# Side-chain preferences of a minibinder against centrosomal protein of 78 kDa

The target is centrosomal protein of 78 kDa from Lophotrochozoa, possibly a single domain of it. Its binding site spans a helical face, neighbouring strands and a loop near the C-terminus.

Target sequence: MIESVQARQRGAFNFADHYDNLCALQDSVPLPSVKAHLAQGVVDINGDRVRLTDWQPIINTIKINKSLQFIAVRSYYQHPTEDEAKKTPIMKRKLPAIRSKEITHRLVKALKECLFVSPTLTCIELQGLALRERDIQVLVKGLLKSTVLRHVSLEYCRIGDLGLEVLCKGLKNTKNINSVNLTGCSLSSRGAELLAAVIKVGEVLFTIVTRHPTACPSCMHSHTQNCIDTVD

Starting minibinder, 87 residues: GFLERIRRELPDFSEEDIRFLYALAKALEKLRGKPLSEEEKREFIEAIRRTSEKLEEIDEKYPRKEQSEQKGPYIYELPQTLKRLAR

Computed backbone of the complex, before any changes:
């Protein structure tokens, strides 16, 4: 089931239509949360609520898109402690699909491809995702290619000092990025030394924003950090 | 010490972030070859607090697509302070 070249070209400028078509091709229902803010040029989704099979239409629509201004994918999943595991129903303890190595990598590749073609994407926020070194390497390729991207958040992605090293080496040559949020990235004294050195040299405008954790908007009333119910 | 001061003055930050900020201050001292003065320590904490408060206010007040533009002035203020403290 292959879309024509013309349909893919039209889909790059109409996220909603292309997303709906890809869902229909796989006999799945488009997610309202993916479409909720498209009139504003925004995709901002709680990835914990996206099932494994629902990722393919999202990823493939993002990959070609030339009209979005802001893309955010967030995970609020927290591994239960031993005590919490005893109290939590098995269904609610399952790892969201976005936390898998494969889905995370496919998403990052799609973001890179989007950055290669998009004249409008100015902001990417990845929150709480399990980004590995190879994911950061792929993302950096997109960051270097984009002429319009200004802000990247990797809040709570736990990239560590090694991930920071890859990111900083790539960002030296960026043209337009002026803000990187590294809150909660599991940085240690080695990461602080790397960051201080980059700040001191000043070759590229490079900004670090630190702020307290952001709760999941859909779960703000419950004070829980696990929004795992995927049956919606 | 300074770590405890950071904890006290930035109570809404996680312990992981507080320890990172302390490590960043120590790394700046190491690069410049001398400790931060009491005034410079105050500047470090205040720049972080001000930036955090302003960005949170913008997150609550503005639609997401406008947030990058609104955050710009405050995003630049923190790294300029840190760059000066590294000298």
């Amino acid at each position: 089931m292959i879309e024509s070249v013309q349909a893919r070209q039209r889909g790059a400028f109409n996220f909603a239509d292309h997303y709906d078509n890809l869902c229909a091709l796989q006999d799945s229902v488009p997610l309202p949360s993916v479409k909720a803010h498209l009139a504003q040029g925004v995709v901002d989704i709680n990835g914990d609520r996206v099932r494994l099979t629902d990722w393919q239409p999202i990823i493939n629509t993002i990959k070609i898109n030339k009209s979005l201004q802001f893309i955010a994918v967030r995970s609020y999943y927290q591994h239960p402690t031993e005590d919490e595991a005893k109290k939590t129903p098995i269904m609610k303890r399952k790892l969201p699909a976005i936390r898998s190595k494969e889905i995370t990598h496919r998403l990052v590749k799609a973001l890179k491809e989007c950055l290669f073609v998009s004249p409008t994407l100015t902001c990417i926020e990845l929150q709480g995702l399990a980004l590995r070194e190879r994911d950061i390497q792929v993302l950096v390729k997109g960051l270097l290619k984009s002429t319009v991207l200004r802000h990247v958040s990797l809040e709570y992605c736990r990239i560590g000092d090694l991930g920071l090293e890859v990111l900083c080496k790539g960002l030296k040559n960026t043209k337009n990025i002026n803000s990187v949020n590294l809150t909660g990235c599991s940085l240690s004294s080695r990461g602080a030394e790397l960051l201080a050195a980059v700040i001191k040299v000043g070759e590229v405008l490079f900004t670090i924003v630190t702020r307290h954790p952001t709760a999941c908007p859909s779960c703000m009333h419950s004070h829980t950090q696990n929004c795992i119910d995927t049956v919606d | 010490g300074f770590l405890e001061r950071i904890r006290r003055e930035l109570p809404d930050f996680s312990e992981e972030d507080i320890r990172f900020l302390y490590a960043l201050a120590k790394a700046l001292e190491k690069l410049r070859g001398k400790p931060l003065s009491e005034e410079e320590k105050r500047e470090f904490i205040e720049a972080i607090r001000r930036t955090s408060e302003k960005l949170e206010e913008i997150d609550e007040k503005y639609p997401r697509k406008e947030q990058s533009e609104q955050k710009g002035p405050y995003i630049y203020e923190l790294p300029q302070t840190l760059k000066r403290l590294a000298r």

All structures and binding outcomes described here are computed, not measured.

In the starting model, binder helix 2 lies along the target helix from S189 to K200, helix 3 meets the target loop around R211, and helix 4 reaches across the strands. Mutations are always in the binder, and each mutant is compared with its parent, the best design up to that point.

## Helix 2 and contacts across the site

F20Y comes out behind in the prediction. Binder F20 sits against target L187, A192 and L195. Tyrosine keeps the first two but exchanges L195 for I208, while binder P79 loses target T207. A hydroxyl group is probably poorly accommodated in this nonpolar patch.

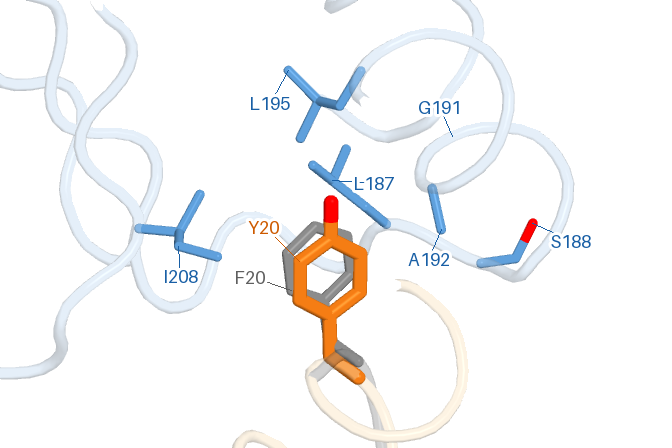
F20Y beside target L187, A192, L195 and I208, with the old side chain gray, the new one orange and target residues blue. In every panel, a dashed line is a polar contact in that particular model; the discussion ignores those that don't recur across predictions.

L28F with R64P is predicted to weaken binding. The larger residue 28 reaches target I199 as well as A196, but proline gives up the arginine's salt bridges to target D44 and E125 and its packing against F70. The binder shifts, and its D59 parts from target R211. Lost charge pairing and a proline within helix 4 are plausible causes, although neither mutation is tested alone.

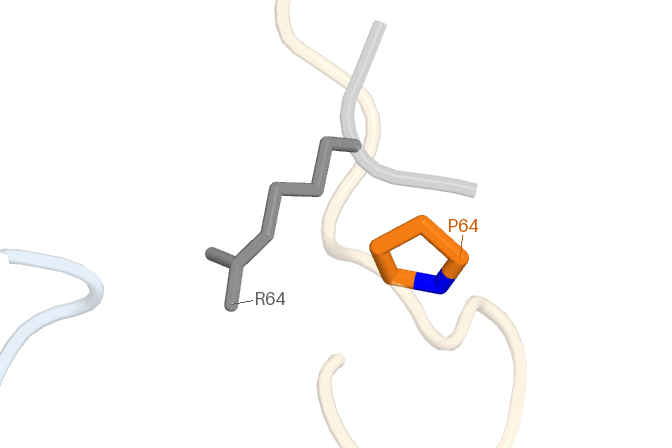
R64P, with the parent superimposed on the new pose and no target residue near enough to draw.

D17A with S37T leaves predicted binding essentially unchanged, and the parent is kept. Alanine only grazes target T210, against which the aspartate rested, and residue 37 has no lasting target contact in either form. The aspartate therefore seems dispensable.

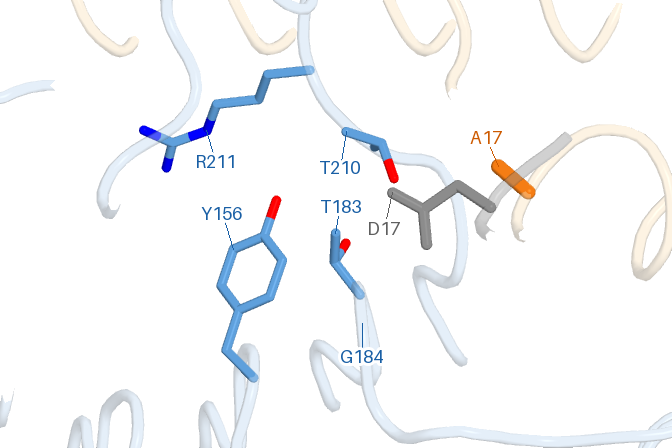
D17A with target Y156, T183, G184, T210 and R211.

K30L with L82F underperforms severely in silico. Leucine removes the salt bridge to target E193, while phenylalanine at 82 still meets target I199. The penalty could reflect the missing charge pair, excess bulk at 82, or both.

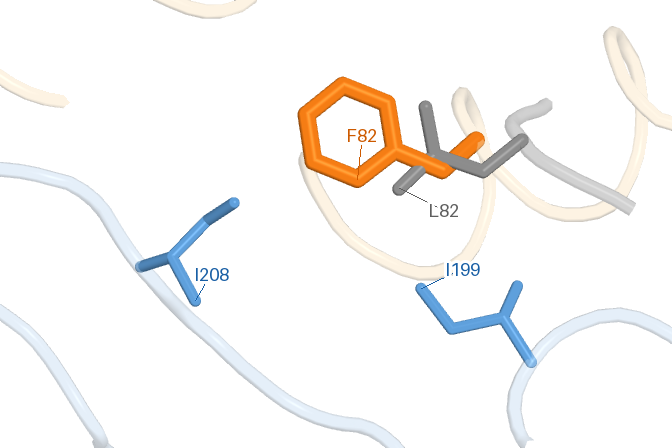
L82F with target I199 and I208.

F13L with K83V falls far behind in the prediction. In the parent, binder F13 rests on target T210 and R211, and binder K83 only brushes target I199, K200 and G202. The mutant cannot be placed reliably, so there are no new contacts to explain the loss.

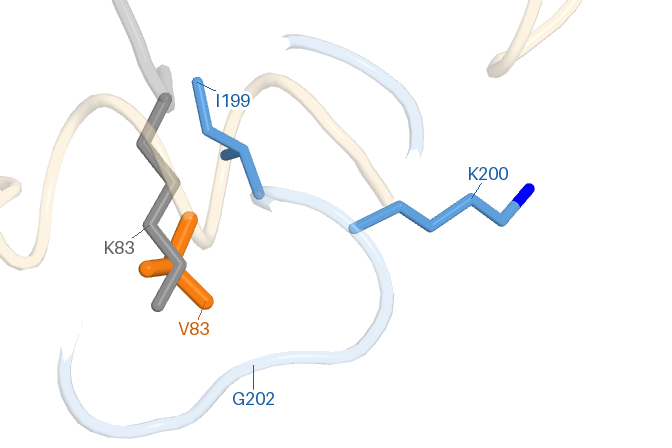
K83V with target I199, K200 and G202.

L24R with K83R is predicted to destabilize the complex greatly. Again the binding mode is uncertain. Binder L24 ordinarily covers target A196, where a long, charged side chain would probably fit badly. The exchange at the lightly engaged position 83 is chemically milder, but this pair cannot apportion the effect.

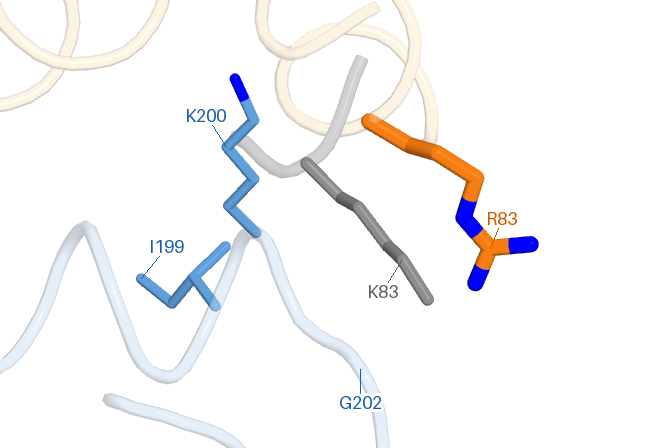
K83R, overlaid on the parent's pose, with target I199, K200 and G202.

## Helix 4 and the target strands

Y76W with L82V is predicted to weaken binding sharply. In the parent, binder Y76 hydrogen-bonds to target N178 and lies against L205, while binder L82 contacts target I199. Tryptophan lacks the hydroxyl and valine has less reach, but without a dependable model of this complex both explanations remain conjecture.

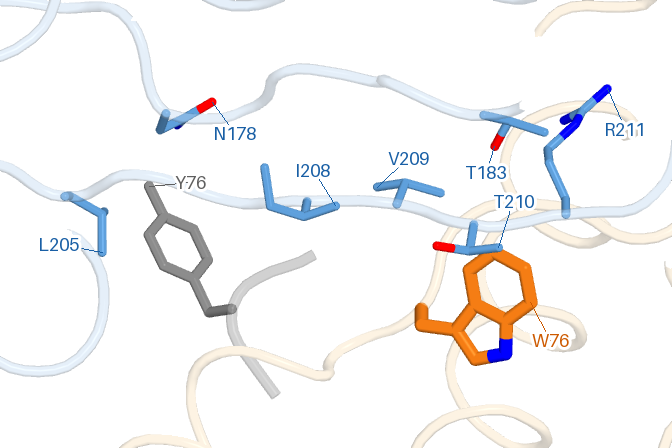
Y76W, overlaid on the parent's pose, with target residues including N178, L205 and I208.

K65W with G72L comes out far ahead in the prediction and becomes the parent. Where lysine touched target Q40, tryptophan spreads over H37, V42 and F70. Leucine reaches target H151 and N178 from a position that had no stable contact. Nearby, binder S68 meets target H151, and binder E69 forms a salt bridge with target R150. Broader packing and the replacement of a flexible glycine with a helix-favoring residue may both contribute.

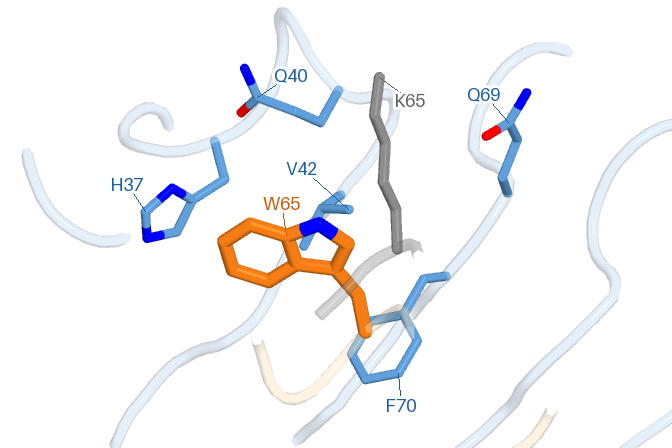
K65W with target H37, Q40, V42, Q69 and F70.

F13H with R64Q underperforms this new parent in silico. Binder F13 had covered target V209, T210 and R211, whereas histidine engages only T210, albeit with hydrogen bonds. Binder R64 had hydrogen-bonded to target Y76 and Q127, whereas glutamine bonds to target R74. Removing the positive charge beside R74 apparently fails to offset what the pair gives up.

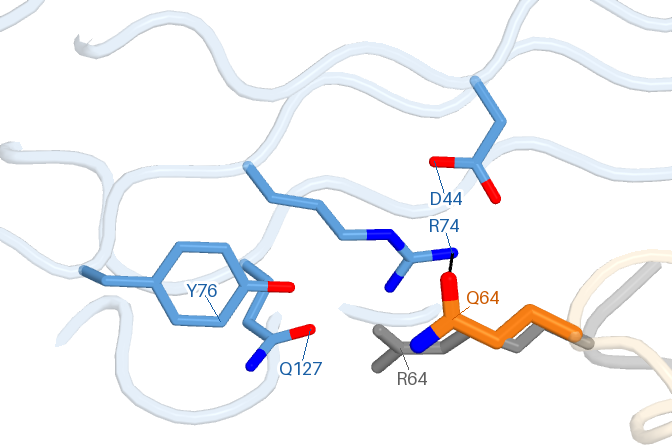
R64Q with target D44, R74, Y76 and Q127.

D17S with S68P draws level with the parent in the prediction and is not retained. Residue 17 remains at the fringe of target T210, consistent with its earlier tolerance of alanine. Proline at 68 keeps the contact with target H151 and adds C123.

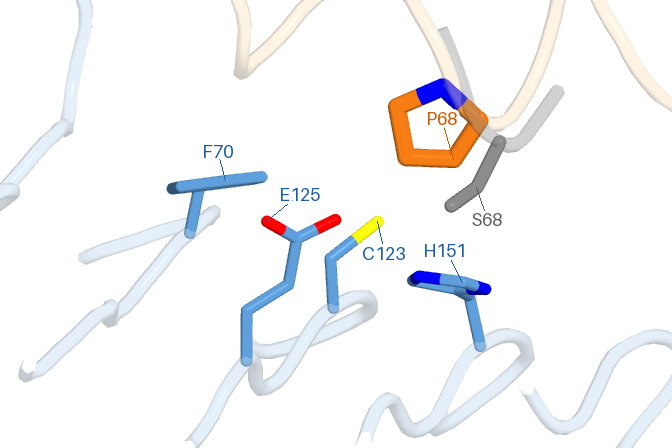
S68P in the double mutant, with target F70, C123, E125 and H151.

S68P alone likewise makes no appreciable difference in silico and is set aside. It again adds target C123 to the serine's contact with H151, suggesting that D17S was masking no benefit. The extra packing may be too small to matter, or may be cancelled by proline's cost to the helix.

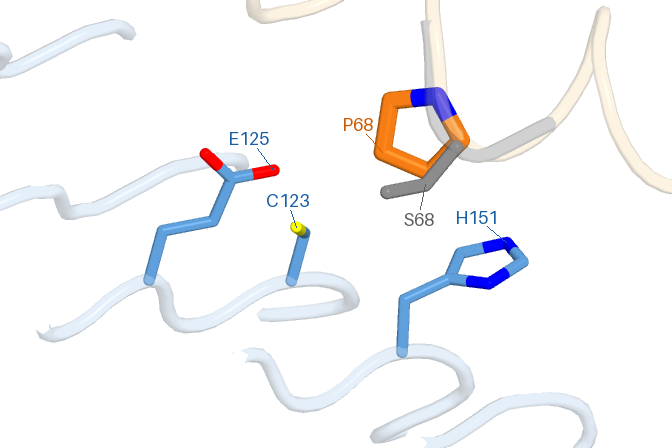
S68P alone, with target C123, E125 and H151.

## Helices 3 and 4 along the target loop and strands

S52T is predicted to destabilize the complex. Both side chains contact target R211, but the binder loses contacts elsewhere: F20 with target L195, A27 with target A192, and the hydrogen bond from E56 to target H212. The branched threonine may nudge helix 3, although the local contacts do not reveal a cause.

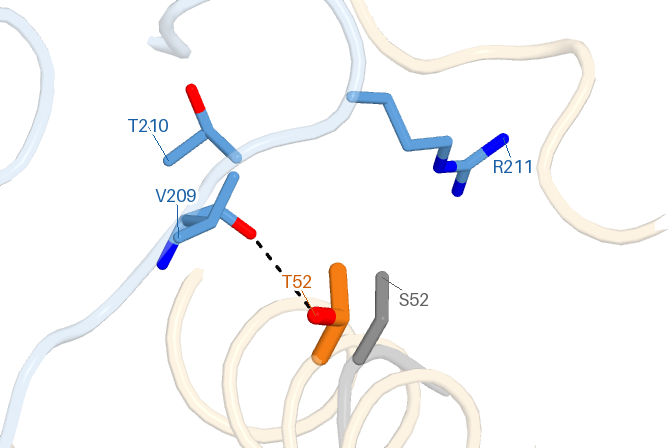
S52T with target V209, T210 and R211.

P79N outperforms the parent by a wide margin in silico and is carried forward. Asparagine preserves proline's contact with target L205, adds F206 and hydrogen-bonds to the F206 backbone. Binder L72 also gains target L205, and binder K83 gains target I199. An amide is well suited to pairing with the exposed backbone of a strand, and removing proline may also relax helix 4. Binder F20 loses target L195 here too, so that contact alone is unlikely to explain the earlier setbacks.

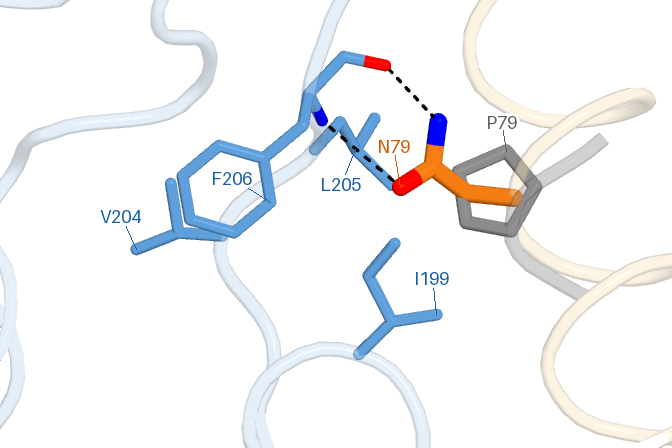
P79N with target I199, V204, L205 and F206.

K83R, now on its own, has little effect on predicted binding, and lysine stays. Both residues lie against target K200 and hydrogen-bond to the backbone of G202, while arginine trades packing against target I199 for a bond to its backbone. This tolerance points to L24R as the likelier liability in the earlier pair, though the parent has since changed.

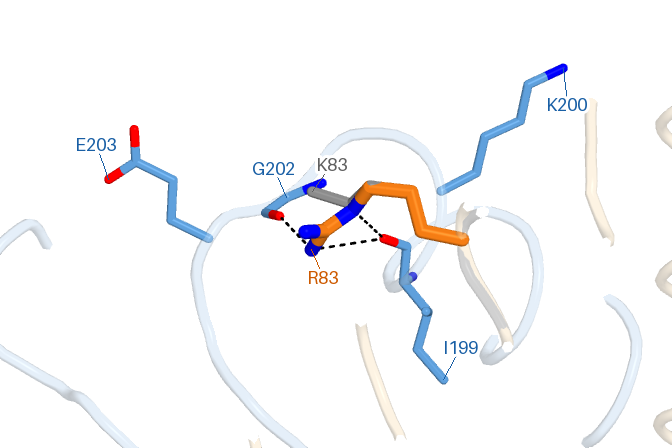
K83R with target I199, K200, G202 and E203.

W65E comes out about even in the prediction and is not adopted. Glutamate still touches target V42 and F70 but loses H37 and Q40. The large ring thus appears unnecessary in this parent, which hints that G72L, or simply the removal of lysine, mattered more to the earlier gain.

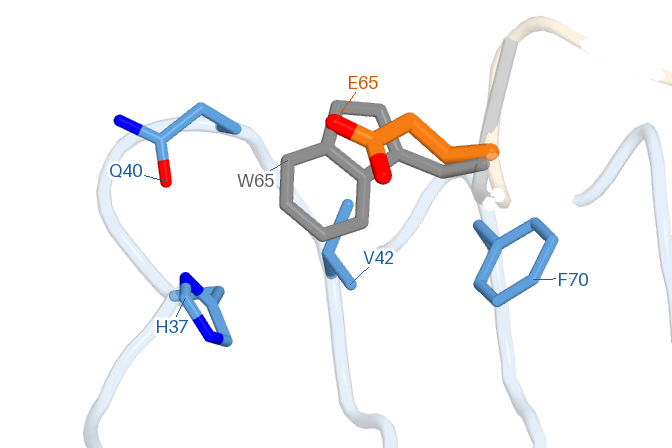
W65E with target H37, Q40, V42 and F70.

## What the target wants from a binder

The best design of the series carries K65W, G72L and P79N, and comes out far ahead of the starting design in the prediction.

Its sequence: GFLERIRRELPDFSEEDIRFLYALAKALEKLRGKPLSEEEKREFIEAIRRTSEKLEEIDEKYPRWEQSEQKLPYIYELNQTLKRLAR

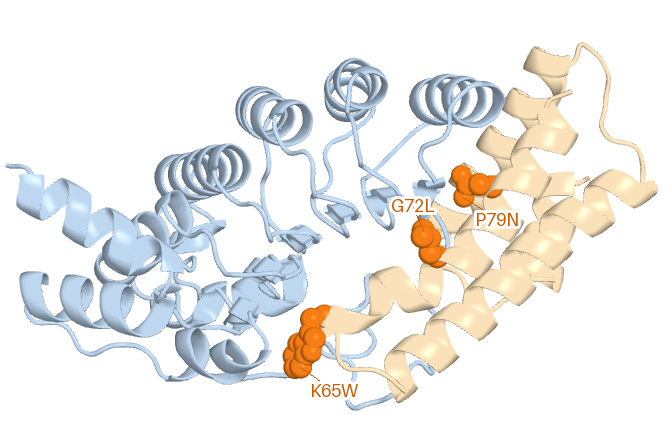
The whole final complex, with the target pale blue, the binder pale orange and side chains that differ from the start as orange spheres.

The predictions favor a helix 4 that engages the target strands closely. The clearest evidence is for asparagine at binder position 79, bonded to the backbone of target F206. Leucine at 72, against target H151, N178 and L205, is supported jointly with the change at 65, where tryptophan and glutamate serve about equally.

On helix 2, the favored arrangement is nonpolar, with binder F20 against target L187 and A192 and binder L24 over target A196, flanked by a salt bridge from binder K30 to target E193. Elsewhere in the binder, the predictions support keeping aromatic F13 and Y76, arginine at 64 and leucine at 82. Apart from F20, however, these preferences rest on paired mutations.

Binder positions 17, 37 and 68 tolerate the replacements tried, and 83 accepts lysine or arginine. The predictions argue against a hydroxyl on the ring at 20 and threonine at 52 and, less certainly, against arginine at 24 and proline at 64.